The target is a DUF1997 domain-containing protein from Cyanobacteriota: MVKFEAEQSIKFWVENQSIALHHYLKQPQRLVKALVDANQVEVLAPDQFRLKMRPMRFLMLSIQPVVDLRVWSGELGRVFLKSTGCQIRGCDYIGQRFALHLDGFLESESHGAQTQLQGTAFLQVDVDIPSALALTPRPVIEMAGNSLLKGVLQTMKQRLCWRLISDYQKWCTDMPTAPALSVEPLSN

The starting design was a 64-residue minibinder: DEEEEITEEQMEFFKEAVDFFAEFVKNGGDEDSEENKKFEDKQTKFFEKNDFSFAFFFFIVFAA

Co-folded model of the target and the binder:
């Protein structure tokens, strides 16, 4: 069993719009669809989503990664993310030897005309490989894999800075000053 | 239509990653070095152009 992991944190400012950012953040389905292509997202429940990655083929190997997530709103304007499963469709052998764990949170704090968003995400991948099939020295592979996971998290961090802000502004423009129906959580 | 072949550019990226960390391990590299930061930028730009399924490909090679 080889373990690969990465952790990334983010902090950035969002200009408040006609509706406070924390109301926007209480919509898990909208958040997921803003950050991942909507055609890749299957809604399993109000807080549960299935991300179907693009199928890939290399030589005779054909796979489609599928990641199940739970995304929900907590107290104090927090948004939580947790992986609930991962499949490698197209190859059961690999799917049985591959596991993915993703945990994260995002929280907001209002500062007058702006809101600060900050959060942390942790991504781990476990691969159970026969040692006789290792193609590269173990330390090199571990660092390359860890760096790759960091790259995934950094890409999502950039999407938060661009896509979330853009979608928040669009959401406020599309809503004629009416409060969002998702404002039932404990927060004001 | 829906399925995508791994391109030569995508394969070159993974080879570059392995080569980079082979030198990093060999030379006792520094995570805060300018070389490491430049590689991290390149990696982020790669994922802006490519689907996240390519990250799974790297790990799947070791499972096979």

The site included a target helix, roughly P139 to R159, and neighbouring hydrophobic strand residues. All three binder helices touched that helix, with the phenylalanine-rich third also reaching the strands, while the binder's N-terminal loop ran along target R54 to F58. All structures and binding effects here were computed, not measured. Mutations always refer to the binder.

The first candidate, E40N with F58L, was predicted to bind worse than the start. In helix 2, E40 had formed a salt bridge with target K150, while binder F58 in helix 3 had rested on target A144, G145 and L148. The mutant could not be placed reliably, so the cause was unclear. The start remained the current lead.

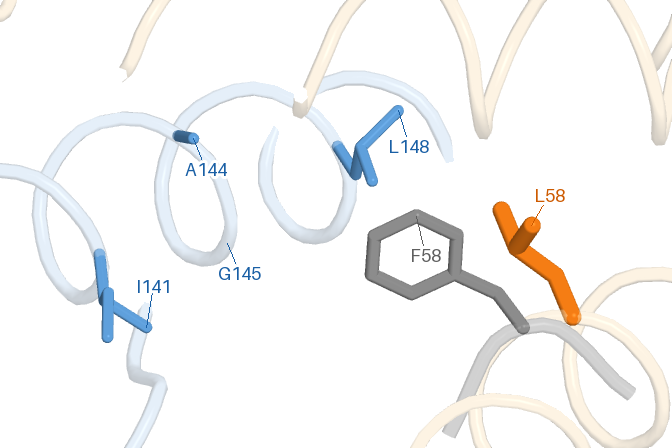
F58L near target I141, A144, G145 and L148, with the old side chain gray, the new one orange and target residues blue. Only one of the repeated predictions is pictured each time, with dashes for its possible hydrogen bonds; only those that persist from model to model count as bonds in the text.

Combining M11A and A63G was predicted to be neutral, and neither was kept. Alanine at 11, in helix 1, gave up methionine's contact with target F58, while position 63 in helix 3 only grazed the target either way. Neither original side chain seemed essential.

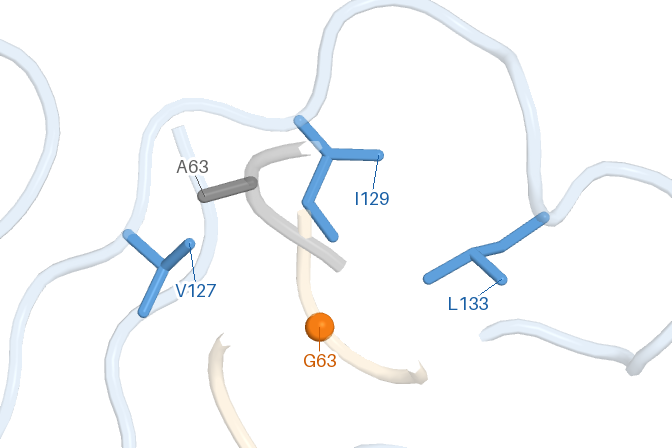
A63G near target V127, I129 and L133, with the old binder laid onto the new pose.

With A17L alone, predicted binding was much stronger. Alanine in helix 1 had scarcely reached target A144, whereas leucine packed against both A144 and L148, probably filling a hydrophobic gap between the helices. This became the current lead.

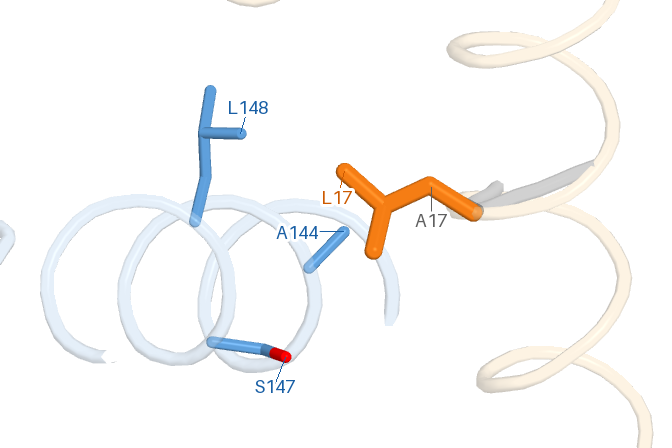
A17L beside target A144, S147 and L148.

E4A plus F56E was predicted to be strongly deleterious and was dropped. Loop position 4 lost its salt bridge to target R54 but kept its backbone hydrogen bonds. In helix 3, F56 had sat among target residues including M53, P65, F98 and L100; glutamate touched only target M56, and the binder shifted. A charge in that greasy pocket was the likelier culprit, though it was not tested alone.

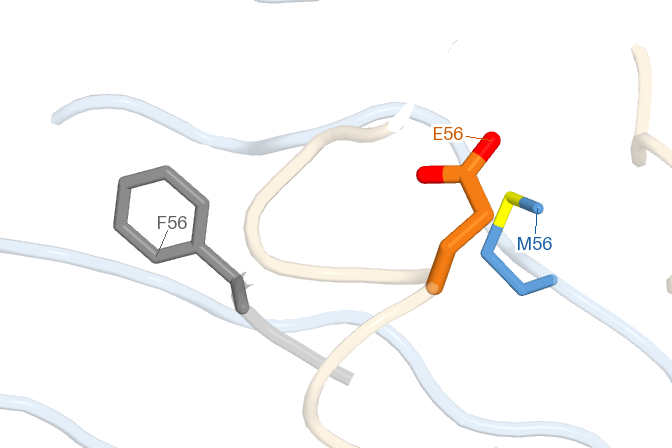
F56E near target M56, with the old binder laid onto the new pose.

The candidate carrying F14V and I60V was predicted to bind much worse, so the current lead stood. Valine at 14, in helix 1, lost phenylalanine's contact with target L148. V60 in helix 3 still met target I88 and I94 and added I63, which made the missing ring the more plausible cause.

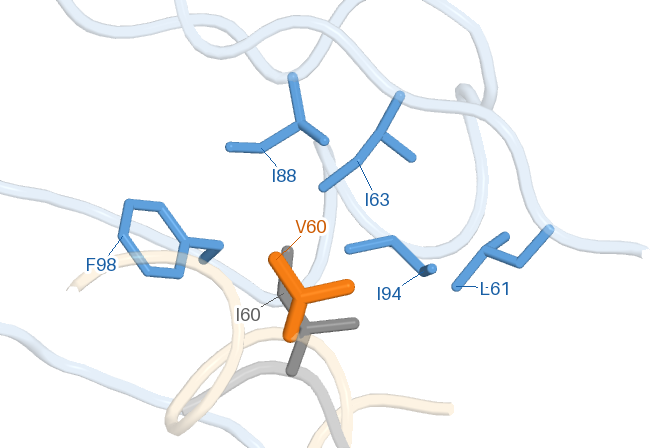
I60V among target L61, I63, I88, I94 and F98.

For E5D, V18S and Q43Y together, predicted binding was much weaker, and the set was discarded. Loop residue E5 and helix 1 residue V18 had only brushed the target, while Q43 in helix 2 had hydrogen-bonded to target S147. Tyrosine may have been too bulky, or serine too polar, but there was no dependable model of the complex to check.

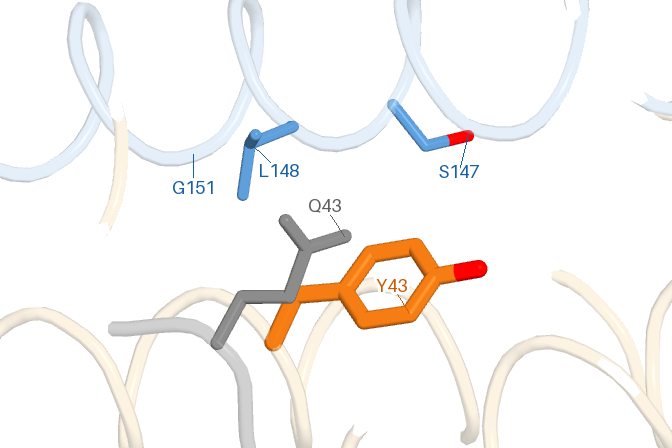
Q43Y near target S147, L148 and G151.

Q43R with F62L was predicted to be beneficial, and both joined the current lead. Arginine kept the hydrogen bonds to target S147, added bonding to Q154 and lay against K150 and G151, despite the lysine's like charge. In helix 3, leucine settled against target F4, I129 and I141, where phenylalanine had merely skimmed I141. Either improved fit could explain the gain.

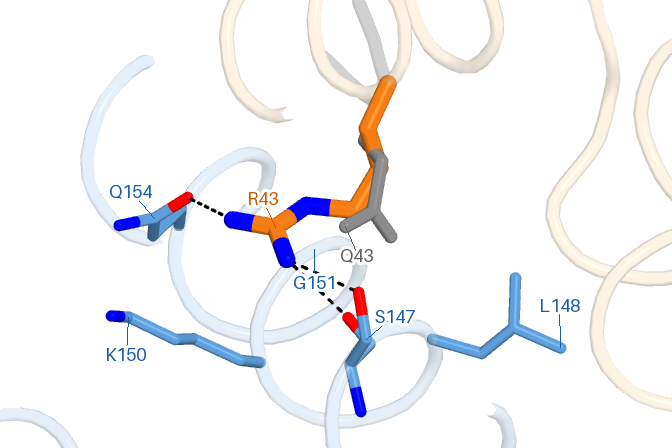
Q43R with target S147, L148, K150, G151 and Q154.

Pairing F21Y with F58D made predicted binding much weaker, and neither was retained. Tyrosine in helix 1 preserved the packing on target M143, A144 and S147 and added a hydrogen bond to S147. Aspartate at 58 left target A144, G145 and L148 for M56 as the binder moved. The cost of burying a carboxylate probably outweighed any benefit from the new bond.

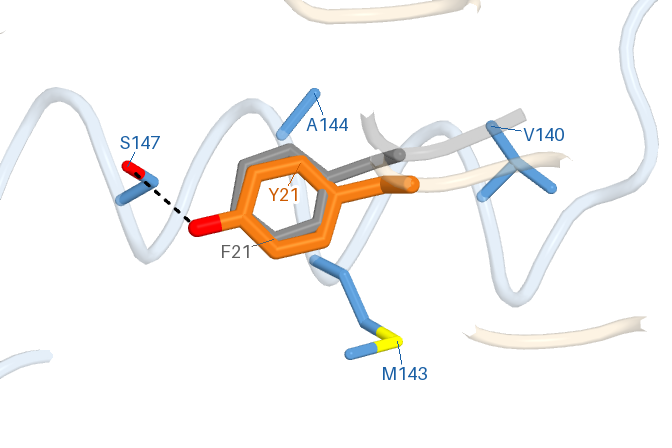
F21Y beside target V140, M143, A144 and S147.

E3V and A22W left predicted binding about the same and were not adopted. Valine in the loop lost the salt bridge to target R57 and the hydrogen bond to S62. Tryptophan in helix 1 extended alanine's contact with target V140 to T136 and P137. The effects may have cancelled, or both may have been small.

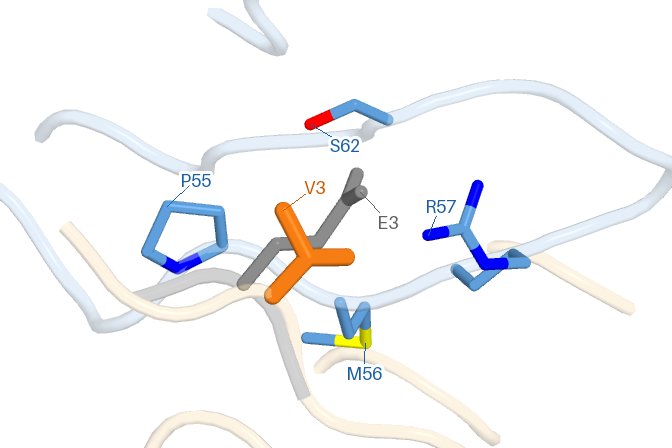
E3V alongside target P55, M56, R57 and S62.

A candidate with V18L and A55V was predicted to bind better and became the current lead. Position 18 stayed at the fringe of the interface. In helix 3, however, valine packed against target V152, which alanine had hardly touched, suggesting another small hydrophobic gap had been filled.

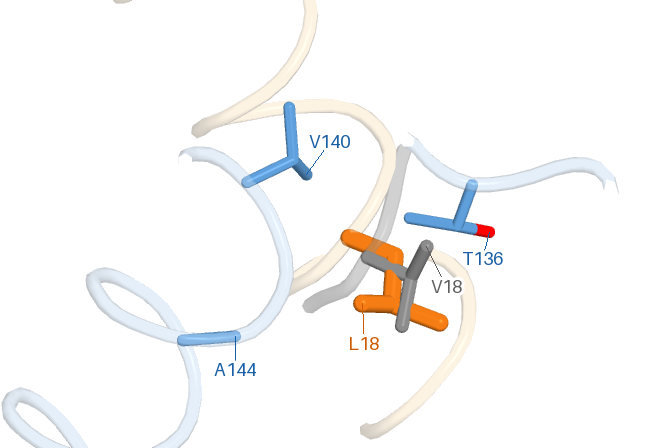
V18L near target T136, V140 and A144.

Next, E4V, F52P and V61A were together predicted to be beneficial, and all were carried forward. V4 kept the backbone hydrogen bonds to target P55 and R57, trading the R54 salt bridge for packing on M56. P52 held target T155 and M156 and exchanged V152 for R159; proline often suits the start of a helix, as here in helix 3. A61 still touched target F58, and binder D51 switched its salt bridge from target R54 to R159. No single mutation could be credited.

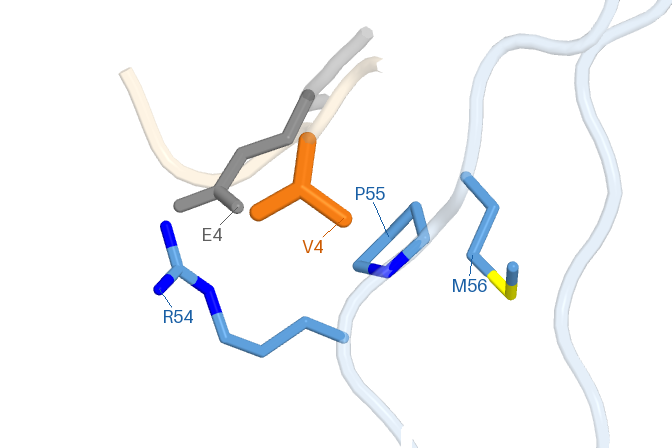
E4V beside target R54, P55 and M56.

Predicted binding was weaker with R43Q, F57I and A63S, leaving the current lead in place. Glutamine still bonded to target S147 but no longer to Q154, and binder E40 lost its salt bridge with target K150. In helix 3, I57 retained target M56 and added F58, while S63 remained peripheral. This pointed toward arginine's value at 43 without isolating it.

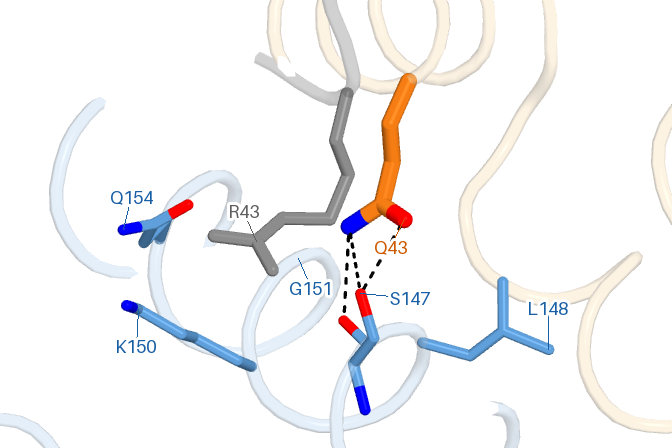
R43Q with target S147, L148, K150, G151 and Q154.

The reversion L18V was predicted to be neutral, so L18 stayed. Both side chains made only glancing contact with target V140 and A144. By inference, A55V had supplied most of the earlier pair's gain.

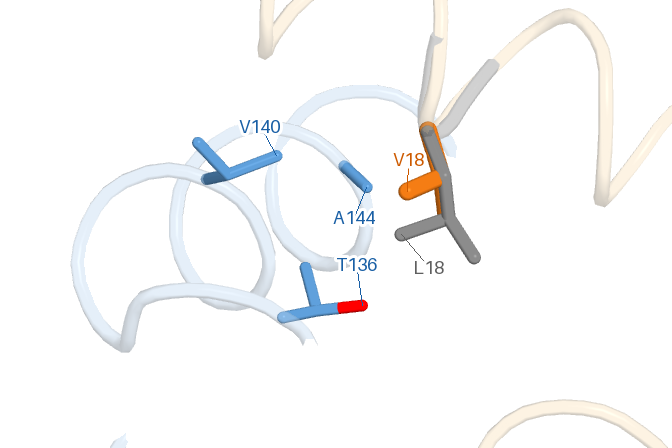
L18V near target T136, V140 and A144.

The combination of E5D, F14R and R43T was predicted to bind far worse and was rejected. Aspartate preserved the salt bridge to target R57, but arginine at 14 lost the contact with target L148. Threonine at 43, presumably too short, lost the hydrogen bonds to target S147 and Q154. Either loss could have mattered.

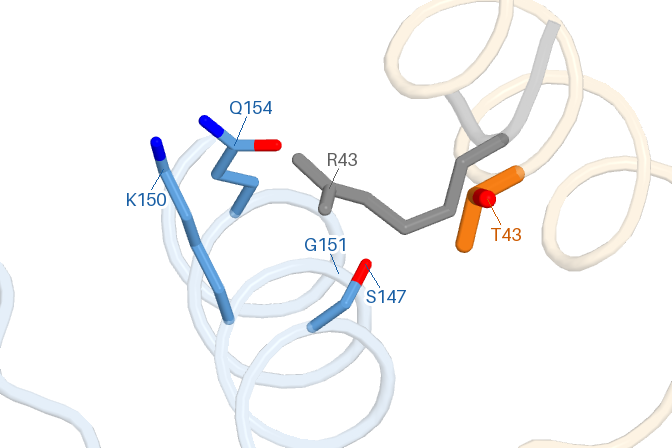
R43T near target S147, K150, G151 and Q154.

On its own, E5G left predicted binding essentially unchanged and was not kept. Glycine gave up both the packing and the salt bridge with target R57, suggesting they contributed little, as is common for ion pairs exposed to water.

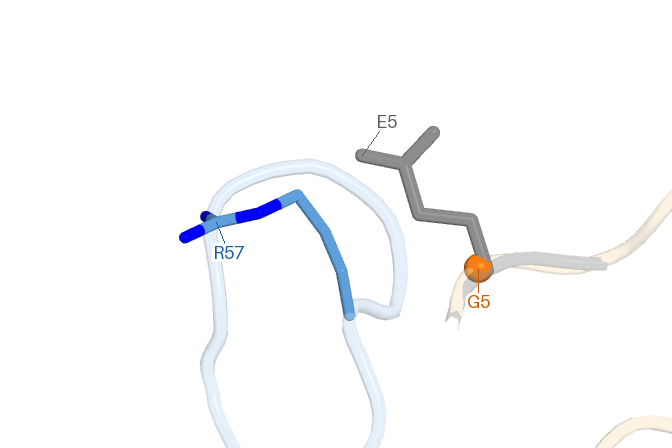
E5G beside target R57.

The best design overall carried E4V, A17L, V18L, Q43R, F52P, A55V, V61A and F62L. Its interface was modelled with confidence, and it was predicted to bind far better than the start: DEEVEITEEQMEFFKELLDFFAEFVKNGGDEDSEENKKFEDKRTKFFEKNDPSFVFFFFIALAA

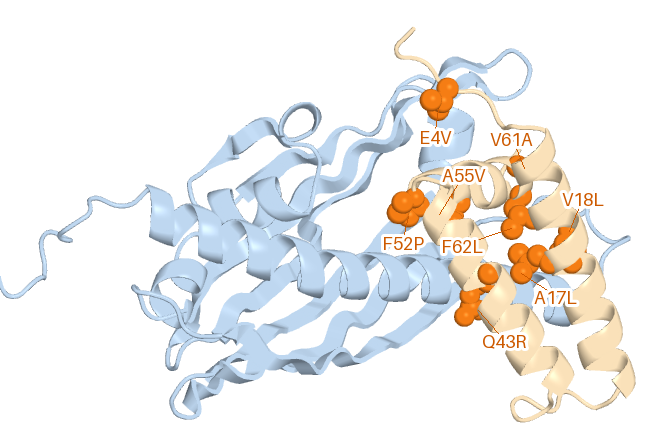
The final complex, with the target pale blue, the binder pale orange and side chains that differ from the start as orange spheres.

For this target, the predictions favored close hydrophobic coverage of its helix around A144, L148 and V152. Leucine at binder position 17 had the clearest support, with valine at 55 supported indirectly. The best design also kept phenylalanines at binder 14, 21, 47 and 58 along that helix, with F56, F59, I60 and L62 reaching the target's strands and adjoining residues. At the polar edge, the predictions leaned toward a long hydrogen-bond donor at binder 43, arginine, spanning target S147 and Q154. The binder's N-terminal loop paired through its backbone and tolerated losing individual salt bridges. They disfavored candidates that put acids at binder 56 or 58, replaced the ring at 14 or 58, or placed tyrosine or threonine at 43, although each of those changes came with other mutations.